# A nanobody against the strands and loops of a DUF3850 protein

The surface covered by this nanobody, on a DUF3850 domain-containing protein, consisted of largely hydrophobic strands, their neighbouring loops and a small part of a helix. All structures and binding outcomes described here were computational estimates, and none was measured.

Target sequence: MTKLHELKTMREYFAAVAEGRKTFEIRKNDRDFKIGDYLLLKDFEETYTGWVALVKVIYMTNYEQKNDYVVLGIELDAQFGIRECT

Starting nanobody: EVQLLESGGGEVQPGGSLRLSCAASGFTFSSYAMSWYRQAPGKQREWVSTIIKDGIAIYAESVKGRFTISRDNAKNTLYLQMSSLRAEDTAVYYCAASSKRGIFRIYGYNDNVDYWGQGTLVTVKP

In silico complex, binder last:
């Protein structure tokens, strides 16, 4: 069953994801992340700004990471696909 | 012609429940993210909930735990089950469809919407 994980995301990292420059997240795996899960990245600067980015986990590795940390490969807008012409 | 037709609005007492429906036509419903927005008198239209094409739902904090969004792709219909209604939930509720990729704003207006419905009024009596 696909899960949705809500994650606080500091403004500088949120902006990088939204602009397509950051395609990964490094997180302590206290949420049991799985490939195919969704992350709702919640933009935070002193308070939540109201912006979110919905991304899908498409890759995962703990190679050369501190214990319990994972690198999650993420794809922005995967759940919406390519823009459809109607 | 694209149409989004909301129904199910009405008056309800605090703590009550309503189920809103949005009948969609004129586009490939199953390939769109579907959302509910609401607008109280004198306020900006604000995002309530979105369900993406594979069924993942996200909610504004103000309605989380009280509202449930769902879709029936076979019937081209979007639903919003509202419960534990409060006076501040009084608003015109709008169905919205988006095929565009983008970053959602979960407060206020979200300009990536392709199609809007006409709205259905929900009134929670004092």
């Amino acid at each position: 069953m696909t899960k949705l994980h809500e994650l606080k995301t500091m403004r500088e990292y949120f902006a990088a994801v939204a602009e397509g420059r950051k395609t990964f997240e490094i997180r302590k795996n206290d949420r049991d992340f799985k490939i195919g899960d969704y992350l709702l990245l919640k933009d935070f600067e002193e308070t939540y700004t109201g912006w979110v980015a919905l991304v899908k986990v498409i890759y995962m590795t703990n190679y050369e990471q501190k214990n319990d940390y994972v690198v999650l490969g993420i794809e922005l807008d995967a759940q919406f696909g390519i823009r459809e012409c109607t | 012609e694209v149409q989004l037709l909301e129904s199910g609005g009405g008056e309800v007492q605090p703590g009550g429940s309503l189920r809103l429906s949005c009948a969609a036509s004129g586009f490939t419903f199953s390939s769109y993210a579907m959302s509910w927005y609401r607008q109280a008198p004198g306020k900006q239209r604000e995002w309530v909930s979105t369900i993406i094409k594979d069924g993942i739902a996200i909610y504004a904090e103000s309605v989380k735990g009280r509202f449930t969004i769902s879709r029936d792709n076979a019937k081209n219909t979007l639903y919003l089950q509202m419960s534990s209604l409060r006076a501040e939930d009084t608003a015109v509720y709008y169905c919205a469809a988006s095929s565009k990729r983008g970053i959602f704003r979960i407060y206020g207006y979200n300009d990536n919407v392709d199609y809007w419905g006409q709205g259905t009024l929900v009134t929670v009596k004092p």

Numbering runs sequentially along each chain and follows no antibody scheme. Of the binder's recognition loops, CDR1 met target Phe80, while CDR2 lay over target Leu4, Tyr38, Leu40 and Leu54. CDR3 ran alongside target Thr49 to Ala53 and also reached the target loop containing Asp77. Each mutant was made from the running best, initially the starting nanobody, and compared with it. All mutations were in the binder.

## CDR3 and its neighbouring loops

The mutation p.Lys100Arg replaced a lysine that only grazed target Phe80. It was predicted to be tolerated, with no gain, and was not kept. The arginine brushed target Asp77, while binder Arg101 stopped packing there and binder Glu61 lost its salt bridge to target Lys42. Position 100 probably contributed little in this setting.

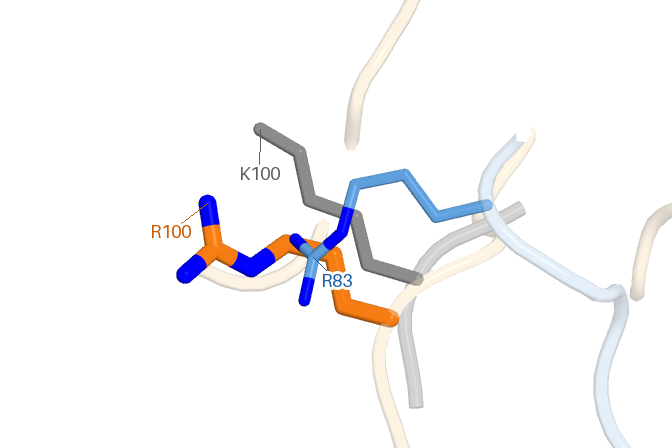
The site of p.Lys100Arg with target Arg83, showing the old side chain in gray, the new one in orange and the target in blue. The close-ups each come from a single predicted structure, whose polar contacts are dashed; the text counts only contacts that most of the models share.

Next, p.Ile103Val shortened a side chain nestled among target Phe14, Ala18, Trp51, Ala53 and Leu76. Predicted binding was essentially unchanged, and isoleucine stayed. Valine reached all these residues except Phe14, suggesting that a slightly smaller hydrophobic group could serve this pocket.

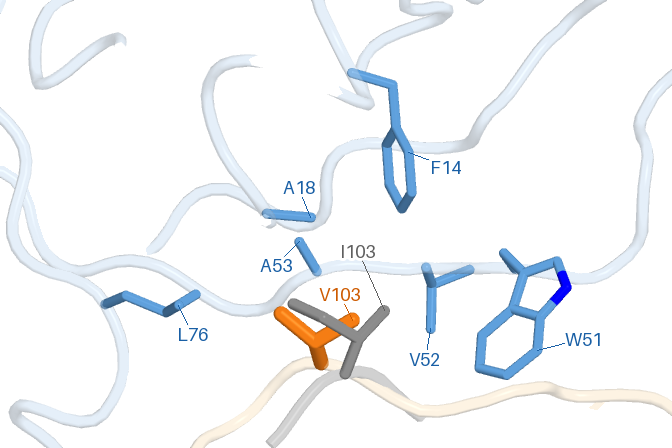
Close-up of p.Ile103Val among target Phe14, Ala18, Trp51, Ala53 and Leu76.

One mutant combined p.Ala33Val, p.Ile56Arg and p.Arg105Lys. On the target, the alanine had touched Phe80, the isoleucine Thr2, Leu4 and Tyr38, and the arginine Trp51. The combination was predicted to be damaging and was dropped. The binder could not be placed reliably, so no contacts were available to explain the result or single out a mutation.

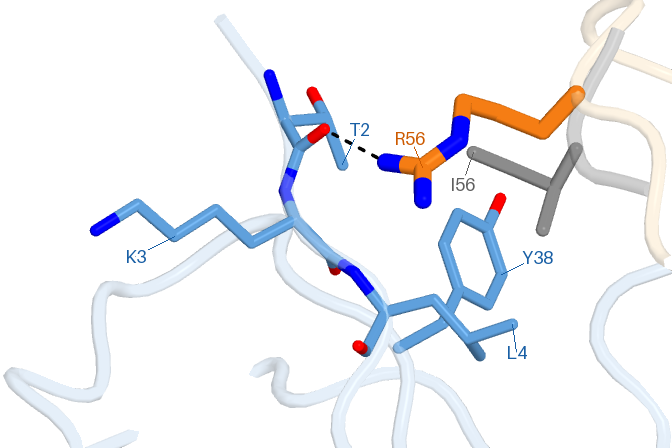
The p.Ile56Arg site with target Thr2, Lys3, Leu4 and Tyr38.

## Beside the target's Thr49 and Asp77 loops

With p.Tyr107Asp, an aromatic residue resting on target Thr49 and Gly50 became a small acidic one. This was predicted to be advantageous, and the mutant became the running best. Aspartate hardly touched that loop, but binder Arg105 gained a hydrogen bond to the backbone of target Thr49. Binder Arg101 also formed a salt bridge with target Asp77 and binder Ile58 reached target Leu54, although binder Glu61 lost its bridge to target Lys42. Removing the ring may have let other residues settle more favourably.

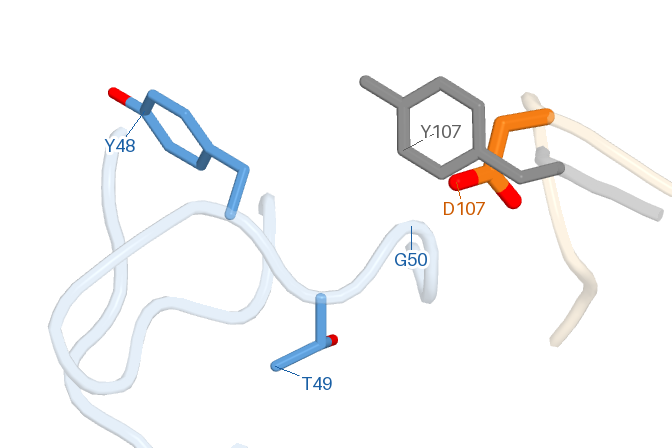
View of p.Tyr107Asp beside target Tyr48, Thr49 and Gly50.

In CDR1, p.Ala33Gly removed a methyl group from a residue lying against target Phe80. The change was predicted to be tolerated but was not carried forward. Glycine only skimmed target Gln79 and Phe80, so the alanine's contact seemed dispensable.

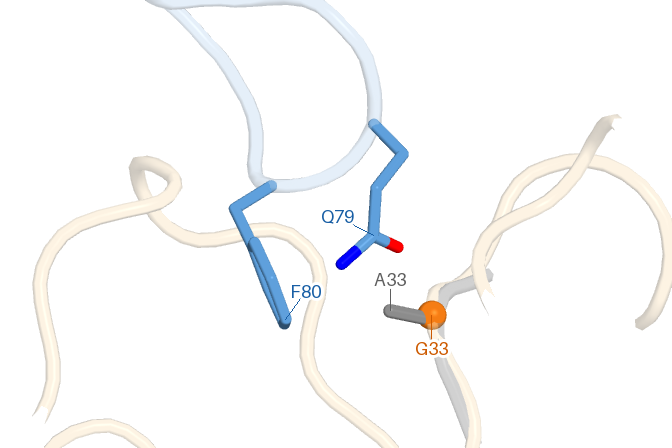
The p.Ala33Gly site with target Gln79 and Phe80.

The mutation p.Arg101Pro replaced the arginine that packed against target Asp77 and paired with its charge. Predicted to be advantageous, it joined p.Tyr107Asp in the running best. Proline made little contact with Asp77, but the binder shifted. Its Lys100 took over the salt bridge and packed against target Ala78, and its Gly102 formed a backbone hydrogen bond with target Asp77. Packing was lost between binder Ala33 and target Phe80, and between binder Ile52 and target Gln79. Because proline restricts the backbone, it may have favoured a loop shape that positioned its neighbours well.

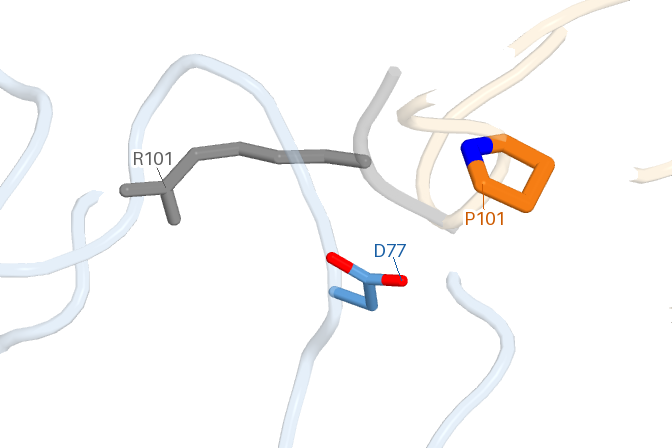
View of p.Arg101Pro near target Asp77, with the old binder laid onto the new pose.

On this background, p.Lys100Arg altered a lysine that now bridged to target Asp77 and touched Ala78. This time the mutation was predicted to be damaging, and lysine was retained. Arginine lay against Asp77 without a salt bridge, binder Gly102 lost its backbone bond to that residue, and binder Ile103 lost contact with target Ala78. The charge was conserved, so the larger end group probably fitted this particular arrangement less well.

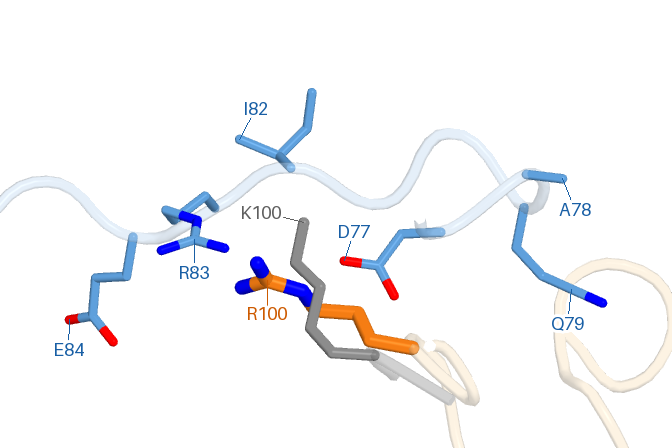
Close-up of p.Lys100Arg with target Asp77, Ala78, Gln79 and Ile82 to Glu84.

## The Val52 strand and its flanks

Another mutant carried p.Asp54Glu, p.Phe104Tyr and p.Arg105Val. The aspartate had touched and hydrogen-bonded to target Tyr38, the phenylalanine had packed and paired backbones with target Val52, and the arginine had rested on target Trp51. Together they were predicted to be severely damaging and were discarded. In a shifted pose, binder Glu54 sat near the like charge of target Asp77, binder Tyr104 merely brushed target Phe80, and binder Val105 still met target Trp51. Binder Lys100 lost its salt bridge, and binder Gly102 its backbone bond to target Leu54. Disrupted strand pairing was a plausible cause, though no single mutation could be blamed.

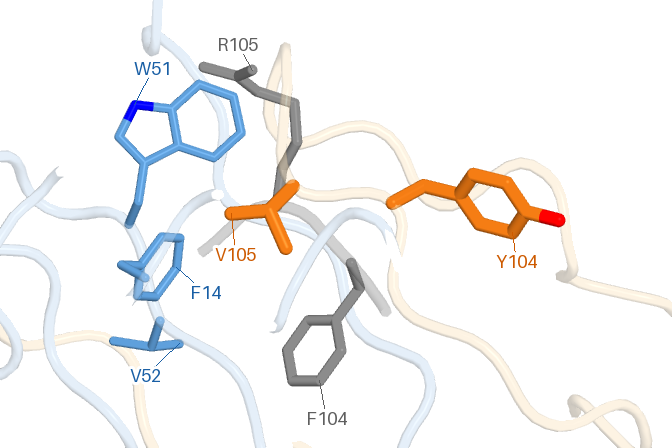
The p.Phe104Tyr and p.Arg105Val sites with target Phe14, Trp51 and Val52, with the old binder overlaid on the new pose.

The mutations p.Phe104Ala, p.Arg105Lys and p.Ile106Arg changed a continuous stretch that had packed along target Gly50, Trp51 and Val52, with backbone hydrogen bonds to Gly50 and Val52. The predicted effect was strongly damaging, leaving the running best unchanged. The binder docked differently, with its Ala104 and Lys105 scarcely reaching target Trp51 and its Arg106 near the similarly positive target Arg11. Losing hydrophobic side chains may have released the loop from the strand.

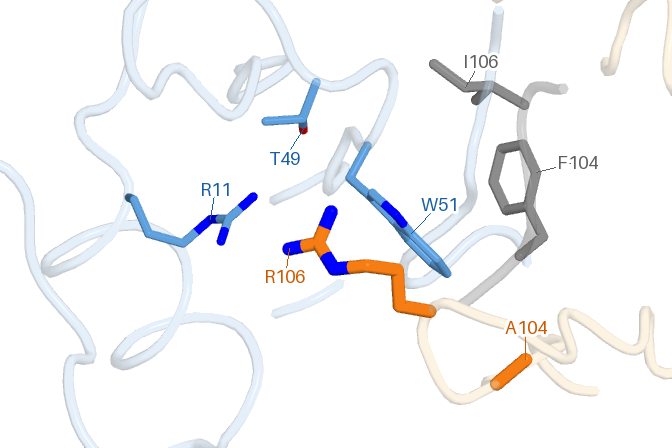
View of p.Ile106Arg and p.Phe104Ala with target Arg11, Thr49 and Trp51, with the old binder superimposed on the new pose.

Then came p.Asp54Glu, p.Lys100Arg and p.Tyr109Asp together. The aspartate had bonded to target Tyr38, the lysine had engaged target Asp77 and Ala78, and the tyrosine had no consistent partner. This set was predicted to be advantageous, and all three entered the running best. Binder Glu54 only grazed target Tyr38, binder Arg100 packed against target Ala78 and Gln79, and binder Asp109 made no lasting contact. Binder Ile103 lost its contact with target Ala78. These contacts did not explain the gain. Since p.Lys100Arg alone had been unfavourable on the same background, its effect was apparently offset or altered by the accompanying mutations.

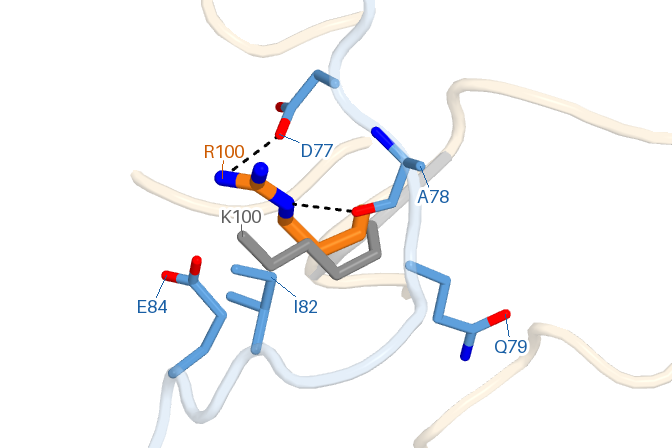
The p.Lys100Arg site with target Asp77, Ala78, Gln79, Ile82 and Glu84.

The next mutant joined p.Ile58Val, p.Phe104Ile and p.Arg105Val. The original isoleucine had covered target Leu4, Leu40 and Leu54, the phenylalanine had paired with target Val52, and the arginine had contacted target Trp51 and the Thr49 backbone. It was predicted to be highly damaging and was set aside. In a different pose, binder Val58 met target Leu40 and Phe80, while binder Ile104 and Val105 made only glancing contacts around target Gln79. CDR3 had apparently left its strand, although the individual effects could not be separated.

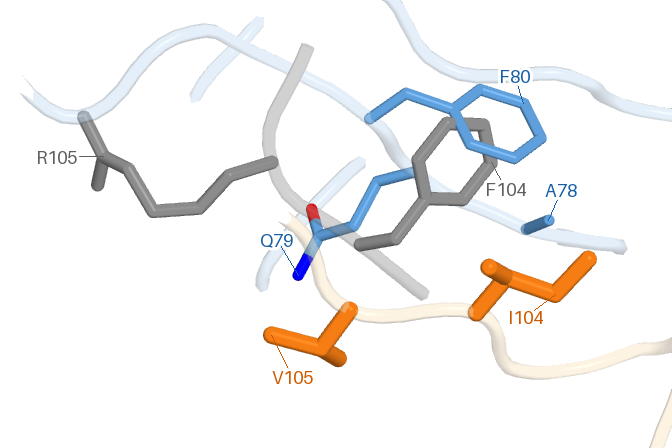
Close-up of p.Phe104Ile and p.Arg105Val with target Ala78, Gln79 and Phe80, with the old binder laid onto the new pose.

## Side chains around target Trp51 and Val52

The mutation p.Ile103Arg put a charge in place of the isoleucine held by target Ala18, Trp51, Ala53 and Leu76. It was predicted to be severely damaging and was rejected. Arginine found no stable contact, and the pose shifted, breaking the backbone bonds from binder Gly102 and Phe104 to target Leu54 and Val52. New contacts elsewhere, including a salt bridge from binder Glu61 to target Lys42, did not compensate. The nonpolar pocket probably could not accommodate a long, charged side chain.

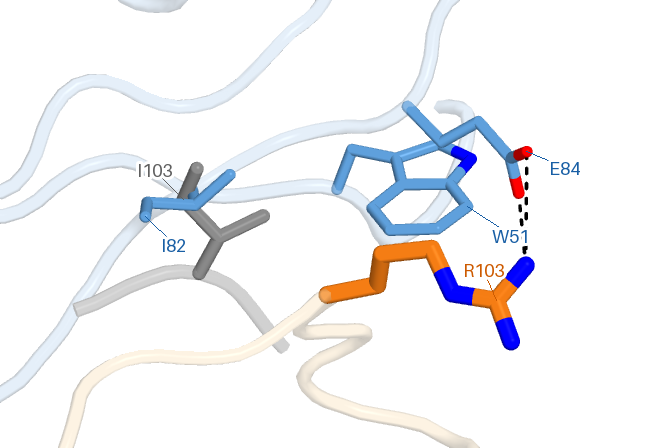
View of p.Ile103Arg with target Trp51, Ile82 and Glu84, with the old binder overlaid on the new pose.

A further mutant combined p.Ser31Thr, p.Ile58Leu and p.Ile103Leu. The serine had brushed target Glu84, while the isoleucines had occupied the target's leucine patch and Ala18 pocket, respectively. These were predicted to be tolerated, and the running best stood. Binder Thr31 skimmed target Gln79 and Phe80, binder Leu58 kept target Leu4 and Leu40 but lost Leu54, and binder Leu103 exchanged target Leu76 for Phe14. The pose shifted and binder Gly102 lost its bond to target Asp77, but the preserved hydrophobic packing seemed sufficient.

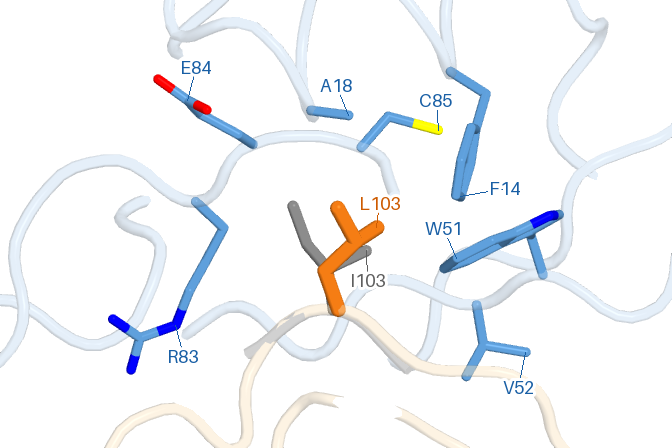
The p.Ile103Leu site with target residues including Phe14, Ala18, Trp51 and Val52.

With p.Phe104Leu, the aromatic residue that packed and paired backbones with target Val52 became aliphatic. The change was predicted to be strongly damaging, so phenylalanine stayed. Leucine preserved the backbone bond but lost the packing, and in the shifted pose binder Ile58 left target Leu54. Hydrophobicity alone appeared insufficient, pointing to a need for the ring's size or flat shape.

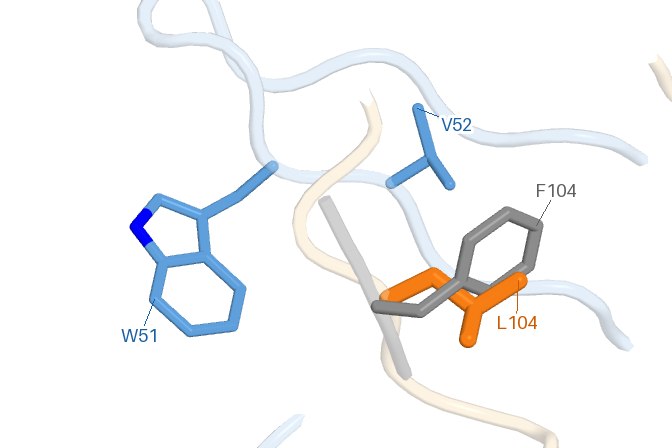
Close-up of p.Phe104Leu beside target Trp51 and Val52.

At the same contact with target Val52, p.Phe104Asn introduced a small polar amide. This too was predicted to be highly damaging and was not kept. The binder adopted another pose, with asparagine only grazing target Gln79. An amide was probably a poor substitute for a broad nonpolar face against valine.

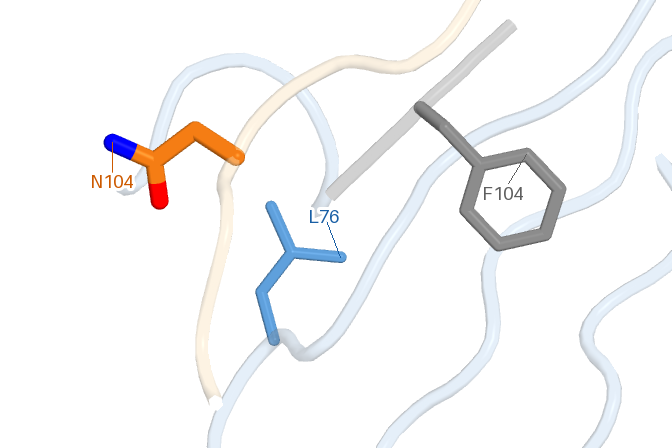
View of p.Phe104Asn with target Leu76, with the old binder superimposed on the new pose.

On its own, p.Arg105Val replaced the arginine that lay against target Trp51 and hydrogen-bonded to the backbone of target Thr49. The mutation was predicted to be severely damaging, and arginine remained. Valine still packed against Trp51, but the hydrogen bond disappeared and the pose shifted. Arginine's reach and polar tip may both have helped to seat the loop. This mutation could therefore have contributed to the losses in both earlier combinations containing it.

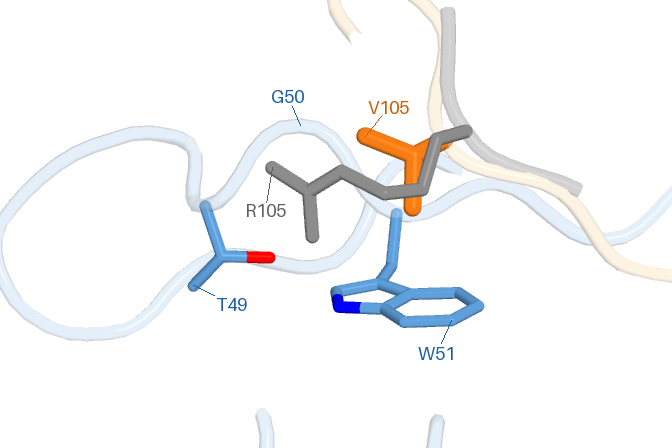
The p.Arg105Val site with target Thr49, Gly50 and Trp51, with the old binder laid onto the new pose.

## The interface as a whole

The overall best design carried p.Asp54Glu, p.Lys100Arg, p.Arg101Pro, p.Tyr107Asp and p.Tyr109Asp. Its predicted binding was far better than that of the starting nanobody, and its interface was modelled with confidence.

Final nanobody: EVQLLESGGGEVQPGGSLRLSCAASGFTFSSYAMSWYRQAPGKQREWVSTIIKEGIAIYAESVKGRFTISRDNAKNTLYLQMSSLRAEDTAVYYCAASSRPGIFRIDGDNDNVDYWGQGTLVTVKP

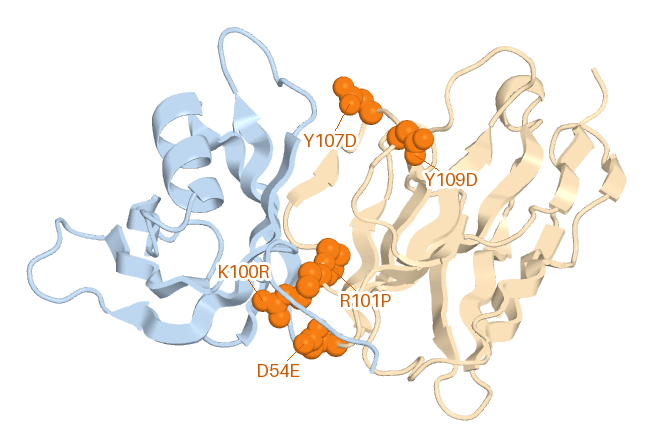
The whole final complex, with the target in pale blue, the binder in pale orange and the side chains that differ from the start as orange spheres.

The predictions favoured a CDR3 whose backbone paired with the target: binder Gly102 with target Leu54 and Asp77, binder Phe104 with target Val52, and binder Ile106 with target Gly50. Within that stretch, they favoured an aliphatic residue at 103 (isoleucine, with valine or leucine tolerated), phenylalanine at 104 and arginine at 105. Binder Ile52, Ile56 and Ile58 covered the target's patch of Tyr38 and leucines, and binder Lys64 formed a salt bridge with target Glu6, although none of these positions was tested alone.

The predicted gains traceable to single mutations lay beside this core, with proline at binder position 101 and aspartate at 107. Binder Glu54, Arg100 and Asp109 were favoured only as a group. The changes to avoid, according to the predictions, were a long, charged residue at 103, a smaller or polar residue at 104, valine at 105, and combinations that drew CDR3 away from the target's Val52 strand.